Engineer: This site asks a binder to cover exposed aromatic and aliphatic side chains while satisfying the charged and polar groups among them. The target is a BadM/Rrf2 family transcriptional regulator from Psychromonas.

Its sequence is: MQLTKHTDYAIRVLIYLNTQVDNAPLAKATDIAELFGISFNHLTKVIHHLGKAGFIQTVRGKSGGIKLAKSADLINLGNVIEVMETTLAPVNCQDPPCRLNSVCLVKPIFHKAMQAFLDELRKHSLADICIAKTNDVWKVSLDQPINLA

The starting minibinder, of 92 residues, is: DGALFAGFSPEMQRIIAAYLAEMKRLLREGRFDELNDAYMNLYVEVMEKAPDKVPVLFDLLEPFLEEWDRRLAPERARRAAAKAKGKDPKAQ

Computed backbone of the complex, before any changes:
């Protein structure tokens, strides 16, 4: 299974914002796009989605920028994945239409597996993946996609 | 794109038009730090006054954002090459 680029970038934004030192200027969207090596157009849509979901805030003005909306220990990874992925269905029985759709026993099994996947992620917070021994790795690795496959 | 622009209120149309004019000028002049600030101010303005229209704003701005990305691509390649060599800390 592979997360979408949209979700991958969302997790990377959250990690990056959590690594910012106290009293540093708020993160700028163009700096994040440069660090990640991605299009600014794509990044702004990710930032909007995270903001609408309540994970980040955008602040206007020269002192403005982007910050976490709540403490990293309150940002649940399962909730982030669930919000950012528009489709978490492990199978698509509608396109193309499955001849077994009305009697399919595979669909409920895979939906349970997806819920178990989300339930495991829900046990972990952004803070759990941003502990001191991994933060330096995250800082040097954020120019790369998070490879979960 | 007149259909997308017309979907905003007259007040928002005026605001968006003013930001677009400034952003286009800044892009022509290569003033990318000021362009970033202008874009973020426009985004926040739309979020505050018409949050349900932010996807429309993204569609409206897409050609501009693509041109901006095209203008930034050579700079990113230059910085990546300089970083790999380790001897050009702030050439730009």
């Amino acid at each position: 299974m592979q997360l979408t680029k949209h979700t991958d970038y969302a997790i990377r934004v959250l990690i990056y914002l959590n690594t910012q030192v106290d009293n540093a200027p708020l993160a700028k969207a163009t700096d994040i796009a440069e660090l990640f090596g991605i299009s600014f157009n794509h990044l702004t849509k990710v930032i909007h989605h995270l903001g609408k979901a309540g994970f980040i805030q955008t602040v206007r003005g020269k002192s403005g920028g982007i910050k976490l909306a709540k403490s990293a220990d309150l940002i649940n990874l399962g909730n982030v994945i669930e919000v950012m992925e528009t489709t978490l269905a492990p199978v698509n029985c509608q396109d193309p239409p499955c001849r077994l759709n009305s009697v399919c026993l595979v669909k409920p099994i895979f939906h349970k597996a997806m819920q178990a996947f989300l339930d495991e992620l829900r046990k972990h917070s952004l803070a759990d993946i941003c502990i001191a021994k991994t933060n330096d790795v995250w800082k040097v690795s954020l120019d790369q996609p998070i490879n979960l496959a | 794109d007149g259909a997308l622009f017309a979907g905003f209120s007259p007040e928002m149309q005026r605001i968006i038009a003013a930001y677009l004019a400034e952003m286009k000028r800044l892009l022509r002049e290569g003033r990318f730090d000021e362009l970033n600030d202008a874009y973020m101010n426009l985004y926040v303005e739309v979020m505050e006054k018409a949050p349900d229209k932010v996807p429309v704003l993204f569609d409206l701005l897409e050609p501009f954002l693509e041109e901006w990305d095209r203008r930034l691509a050579p700079e990113r390649a230059r910085r990546a090459a300089a970083k790999a060599k380790g001897k050009d800390p702030k050439a730009q």

Analyst: Every structure and binding effect here is a computed estimate, not a measurement. Each mutant is built on the reference, meaning the best design so far, and compared with it.

Engineer: Is K83R something I'd regret ordering, binding-wise?

Analyst: Not really; predicted binding is about the same. K83, in binder helix 4, has no steady partner. Arginine forms a salt bridge with target E34, and binder R76 also settles against E34, but these additions bring no clear benefit. The start remains the reference.

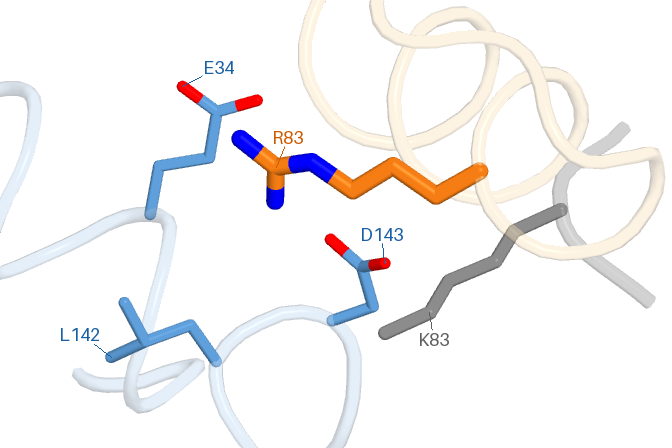
K83R beside target E34, L142 and D143, with the old side chain gray, the new one orange and target residues blue. Each close-up shows one of several predicted models, with close polar atoms joined by dashes; the text follows the consensus of the predictions, so the two can differ.

Engineer: Say whether F58S raises binding.

Analyst: It doesn't; predicted binding falls sharply. In helix 4, the F58 ring lies against target T44, K45 and H48. With serine, the binder cannot be placed reliably on the target, probably because a small hydroxyl group cannot replace that broad nonpolar surface.

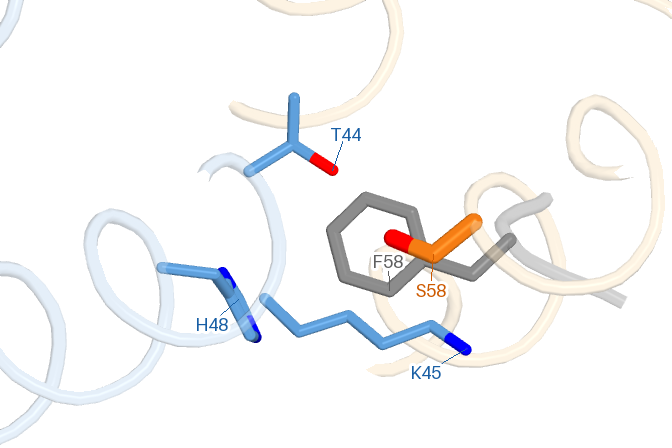
F58S laid onto the reference pose, with target T44, K45 and H48.

Engineer: Does P63D make this a better binder?

Analyst: No, it's predicted to be much the same. Neither residue makes steady contact with the target from this helix 4 position. Removing proline can stabilize a helix, but no advantage shows here, so P63 stays.

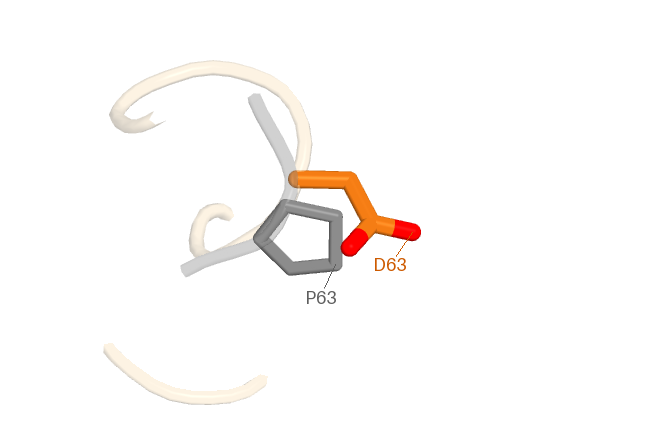
P63D, with no target residue near enough to draw.

Engineer: Does the F58N mutant enhance binding to the target?

Analyst: No, it greatly reduces predicted binding. Again the ring that covers target T44, K45 and H48 is gone, and no trustworthy bound arrangement emerges. Both replacements are smaller and polar, suggesting that this position needs hydrophobic bulk.

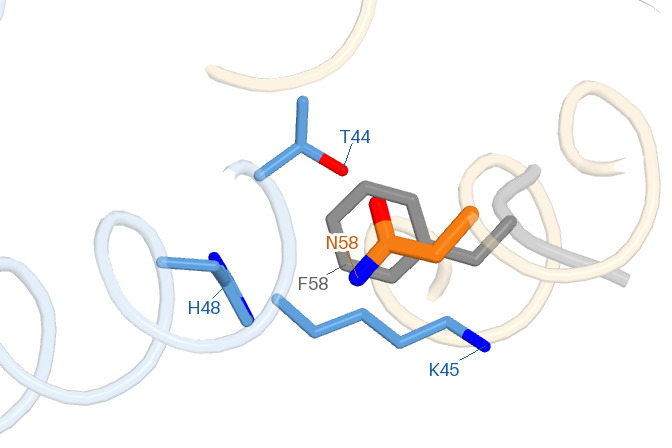
F58N superimposed on the reference pose, with target T44, K45 and H48.

Engineer: Would I regret ordering N36G?

Analyst: No, it improves predicted binding and becomes the reference. N36, in helix 3, rests against target T30 and hydrogen-bonds to it. Glycine only grazes T30, while binder M40 gains contact with target A29. Removing the side chain may let the neighboring surfaces fit better, outweighing the lost hydrogen bond.

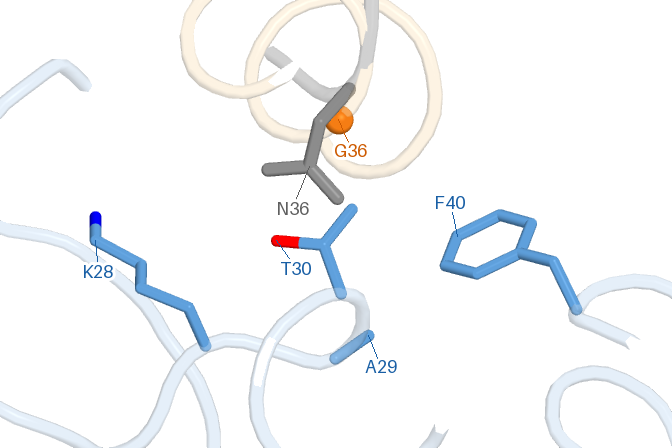
N36G with target K28, A29, T30 and F40.

Engineer: Say whether D37Y raises binding.

Analyst: It doesn't; it lowers modelled binding a great deal. D37, in helix 3, forms a salt bridge with target K28. Tyrosine lies against that lysine and hydrogen-bonds to it, but these neutral contacts apparently cannot replace the charge pairing.

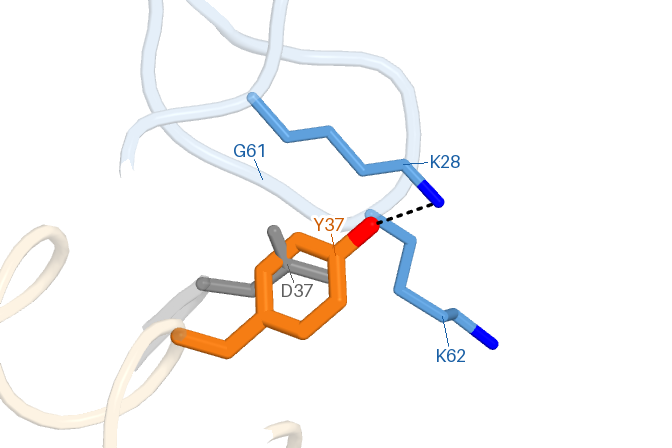
D37Y with target K28, G61 and K62.

Engineer: Does V54L make a better binder?

Analyst: No, a far worse one in the predictions. Both side chains reach from helix 4 to target H48, so the contacts alone don't explain the loss. The longer leucine may crowd a space that suits valine.

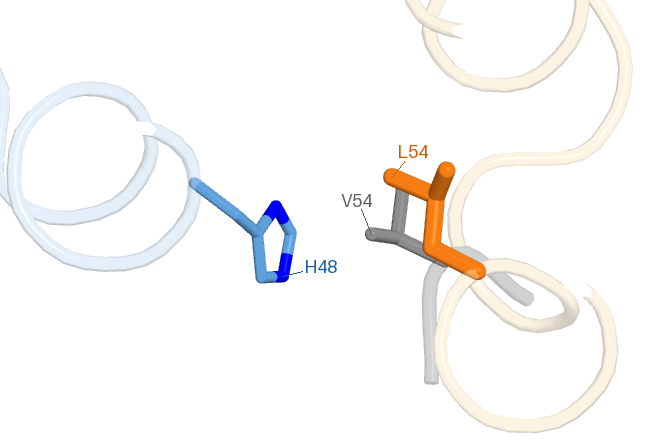
V54L with target H48.

Engineer: Does the R76F mutant enhance binding?

Analyst: Yes, predicted binding rises greatly, and R76F joins N36G in the reference. R76, in helix 4, hydrogen-bonds to the backbone of target I38. Phenylalanine instead lies over target A33 and E34, where the alanine methyl and glutamate methylenes plausibly offer a nonpolar ledge. Other binder residues gain contacts too: F58 meets target T44, L72 meets target F40, and D69 hydrogen-bonds to target S39. The whole helix may sit better.

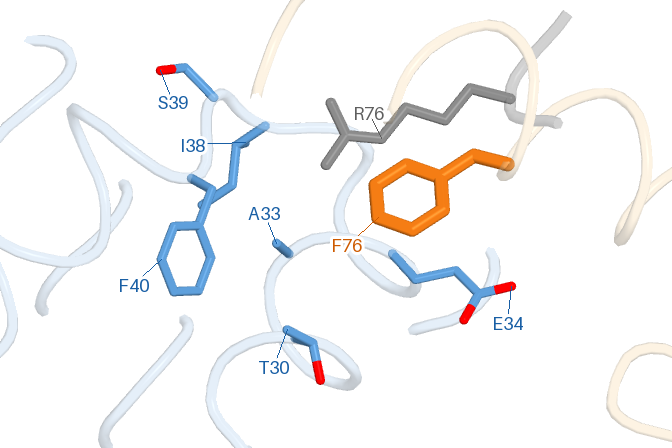
R76F with target T30, A33, E34, I38, S39 and F40.

Engineer: Is D69T a substitution I'd regret ordering?

Analyst: Probably; computed binding gets much worse. D69, in helix 4, nestles against target S39 and F40, hydrogen-bonding to S39 and to the backbone of target F40 and N41. Those two residues begin a helix, where free backbone NH groups typically welcome a carboxylate. Threonine holds no steady contact. Binder M40 and Y43 also lose target T58, although M40 gains target A29 and F40.

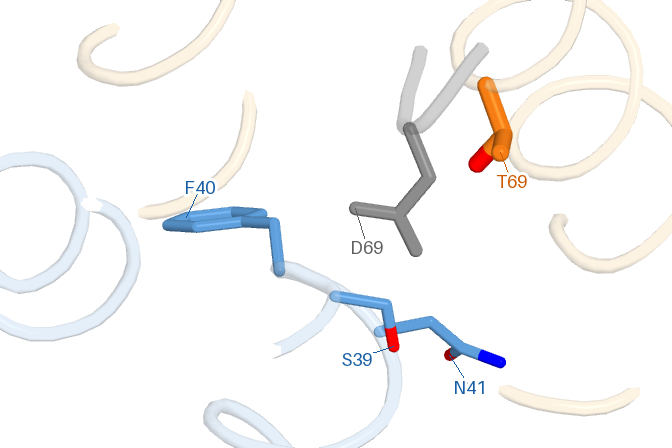
D69T with target S39, F40 and N41.

Engineer: Say whether D69Q raises binding.

Analyst: It doesn't; it lowers predicted binding. Glutamine still touches target S39 and bonds to the F40 backbone, but loses the hydrogen bonds to S39 and the N41 backbone. Binder E62 also loses its links to target N41 and K45. A longer, neutral amide seems to do only part of aspartate's job.

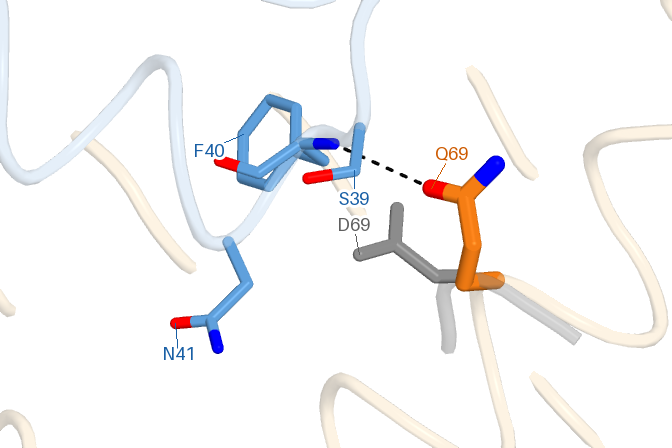
D69Q with target S39, F40 and N41.

Engineer: Does D69Y make this a better binder?

Analyst: No, it's predicted to be a much worse one. Tyrosine leans on target I38 and S39 but makes none of aspartate's hydrogen bonds, and binder E62 again loses its partners. Gains elsewhere, including a hydrogen bond from binder Y39 to target T44, appear unable to compensate.

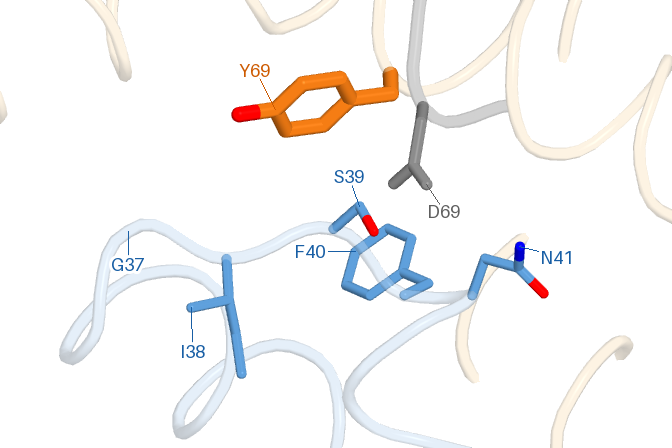
D69Y with target G37, I38, S39, F40 and N41.

Engineer: Does the L65N mutant enhance binding?

Analyst: No, it reduces modelled binding. L65, in helix 4, covers target F40 and N41. Asparagine keeps the N41 contact and adds a hydrogen bond there, but gives up F40. Nearby, binder D69 loses its bond to target S39 and its packing against F40. Nonpolar cover for that ring is probably worth more than the new bond.

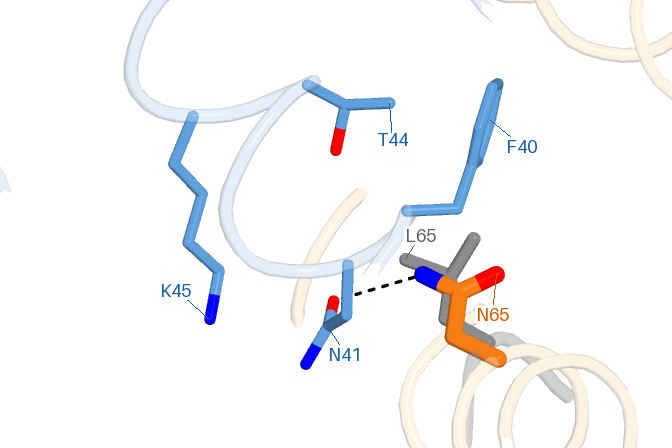
L65N with target F40, N41, T44 and K45.

Engineer: Would I regret ordering D69S?

Analyst: Probably; expected binding drops steeply. Serine only brushes target S39 and F40, without aspartate's hydrogen bonds. Binder E62 loses its partners, and binder K90 loses a salt bridge to target D31. Of these replacements for D69, only glutamine keeps a backbone hydrogen bond, and it suffers least, which suggests those bonds matter.

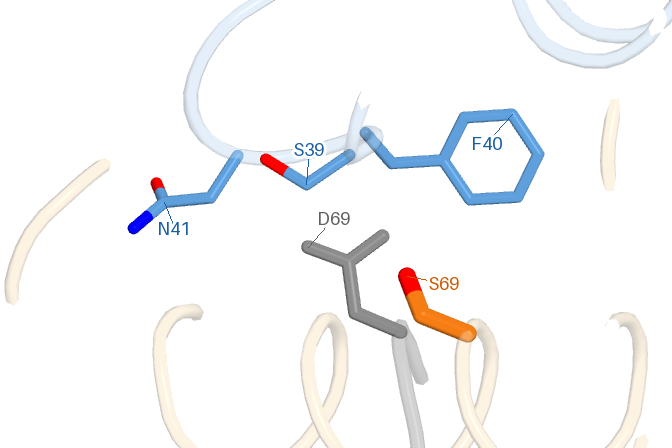
D69S with target S39, F40 and N41.

Engineer: Say whether Y43E raises binding.

Analyst: It doesn't; predicted binding falls. From helix 3, Y43 hydrogen-bonds to target H48 and lies against both H48 and T58. Glutamate makes only glancing contact with target T44 and H48. It presumably lacks the reach and flat surface that let tyrosine span the target's helix and strand.

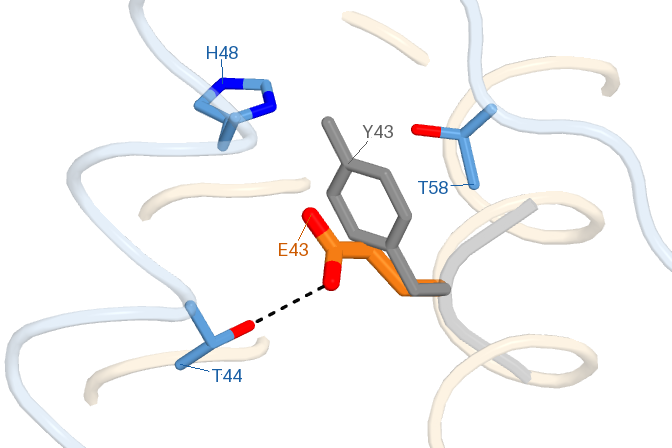
Y43E with target T44, H48 and T58.

Engineer: Does W68F make a better binder?

Analyst: Yes, it's predicted to, so the reference now includes W68F. Either ring meets target F40 from helix 4, and the differences lie elsewhere. Binder D33 gains a hydrogen bond to target T30, and binder M40 trades target T58 for A29 and I47. Meanwhile, binder D37 loses its salt bridge to target K28, and F58 loses target T44. The smaller ring may allow a better overall fit, though this mixed exchange doesn't single out a cause.

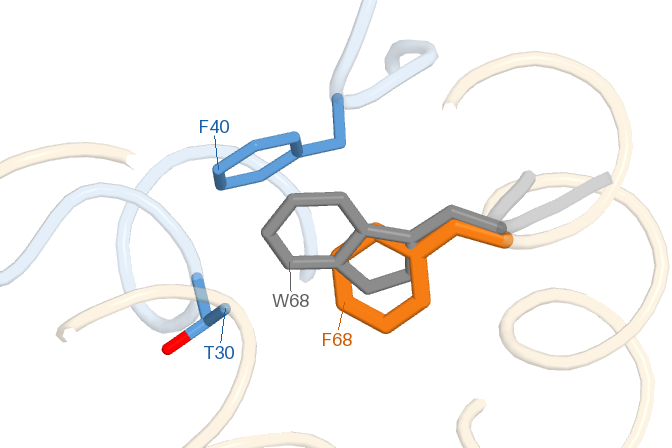
W68F with target T30 and F40.

Engineer: Does the F32Y mutant enhance binding?

Analyst: No, computed binding is essentially unaltered. Both rings merely skim target T30 from helix 3, so the added hydroxyl seems to have little to engage. F32 stays.

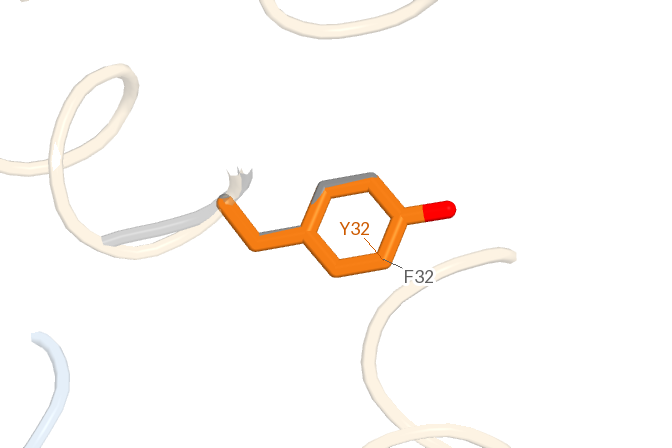
F32Y, with no target residue near enough to draw.

Engineer: Is E66L something I'd regret ordering?

Analyst: Not really; predicted binding hardly changes. This helix 4 position scarcely reaches target N41 with either side chain, which may explain why charged and hydrophobic residues fare alike. The reference keeps E66.

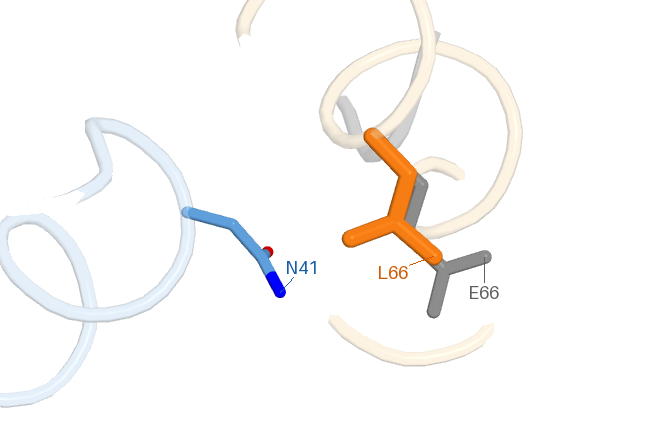
E66L with target N41.

Engineer: Which design comes out best overall?

Analyst: The one carrying N36G, W68F and R76F. Its predicted binding is far better than the start's, and its interface is modelled with confidence.

Its sequence is: DGALFAGFSPEMQRIIAAYLAEMKRLLREGRFDELGDAYMNLYVEVMEKAPDKVPVLFDLLEPFLEEFDRRLAPEFARRAAAKAKGKDPKAQ

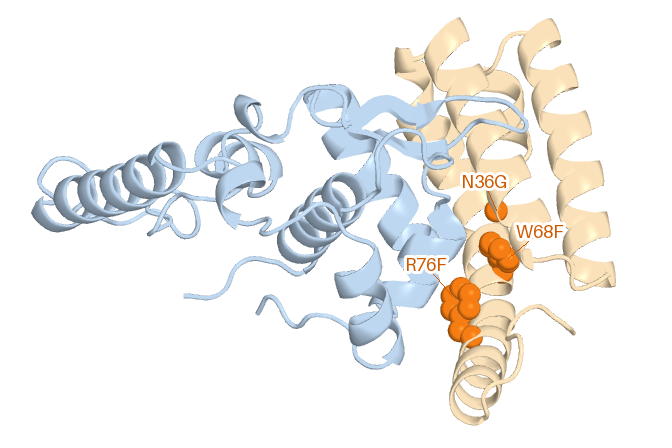
The final complex, with the target pale blue, the binder pale orange and the substitutions N36G, W68F and R76F as orange spheres.

Engineer: What does this target want from a binder?

Analyst: The predictions favor two helices that combine fitted nonpolar side chains with well-placed polar groups. On binder helix 4, that means phenylalanine at 58 against target K45 and H48, compact valine at 54 beside H48, and phenylalanine at 76 over A33 and E34. Target F40 is best served by leucine at 65 and by phenylalanine rather than tryptophan at 68. Aspartate at 69, bonding to the backbone of target F40 and N41, outranks every replacement tried.

On binder helix 3, they favor tyrosine at 43 for target H48 and T58, glycine over asparagine at 36, and aspartate over tyrosine at 37 near target K28, although that salt bridge is absent from the best design. Binder E45, E62 and R79 pair with target R60, K45 and E34 respectively, but no mutant tests them directly.

The substitutions at binder positions 32, 63, 66 and 83 make little predicted difference. The predictions argue against small polar residues at 58 or 65, glutamate at 43, extra bulk at 37 or 54, and replacing the aspartate at 69.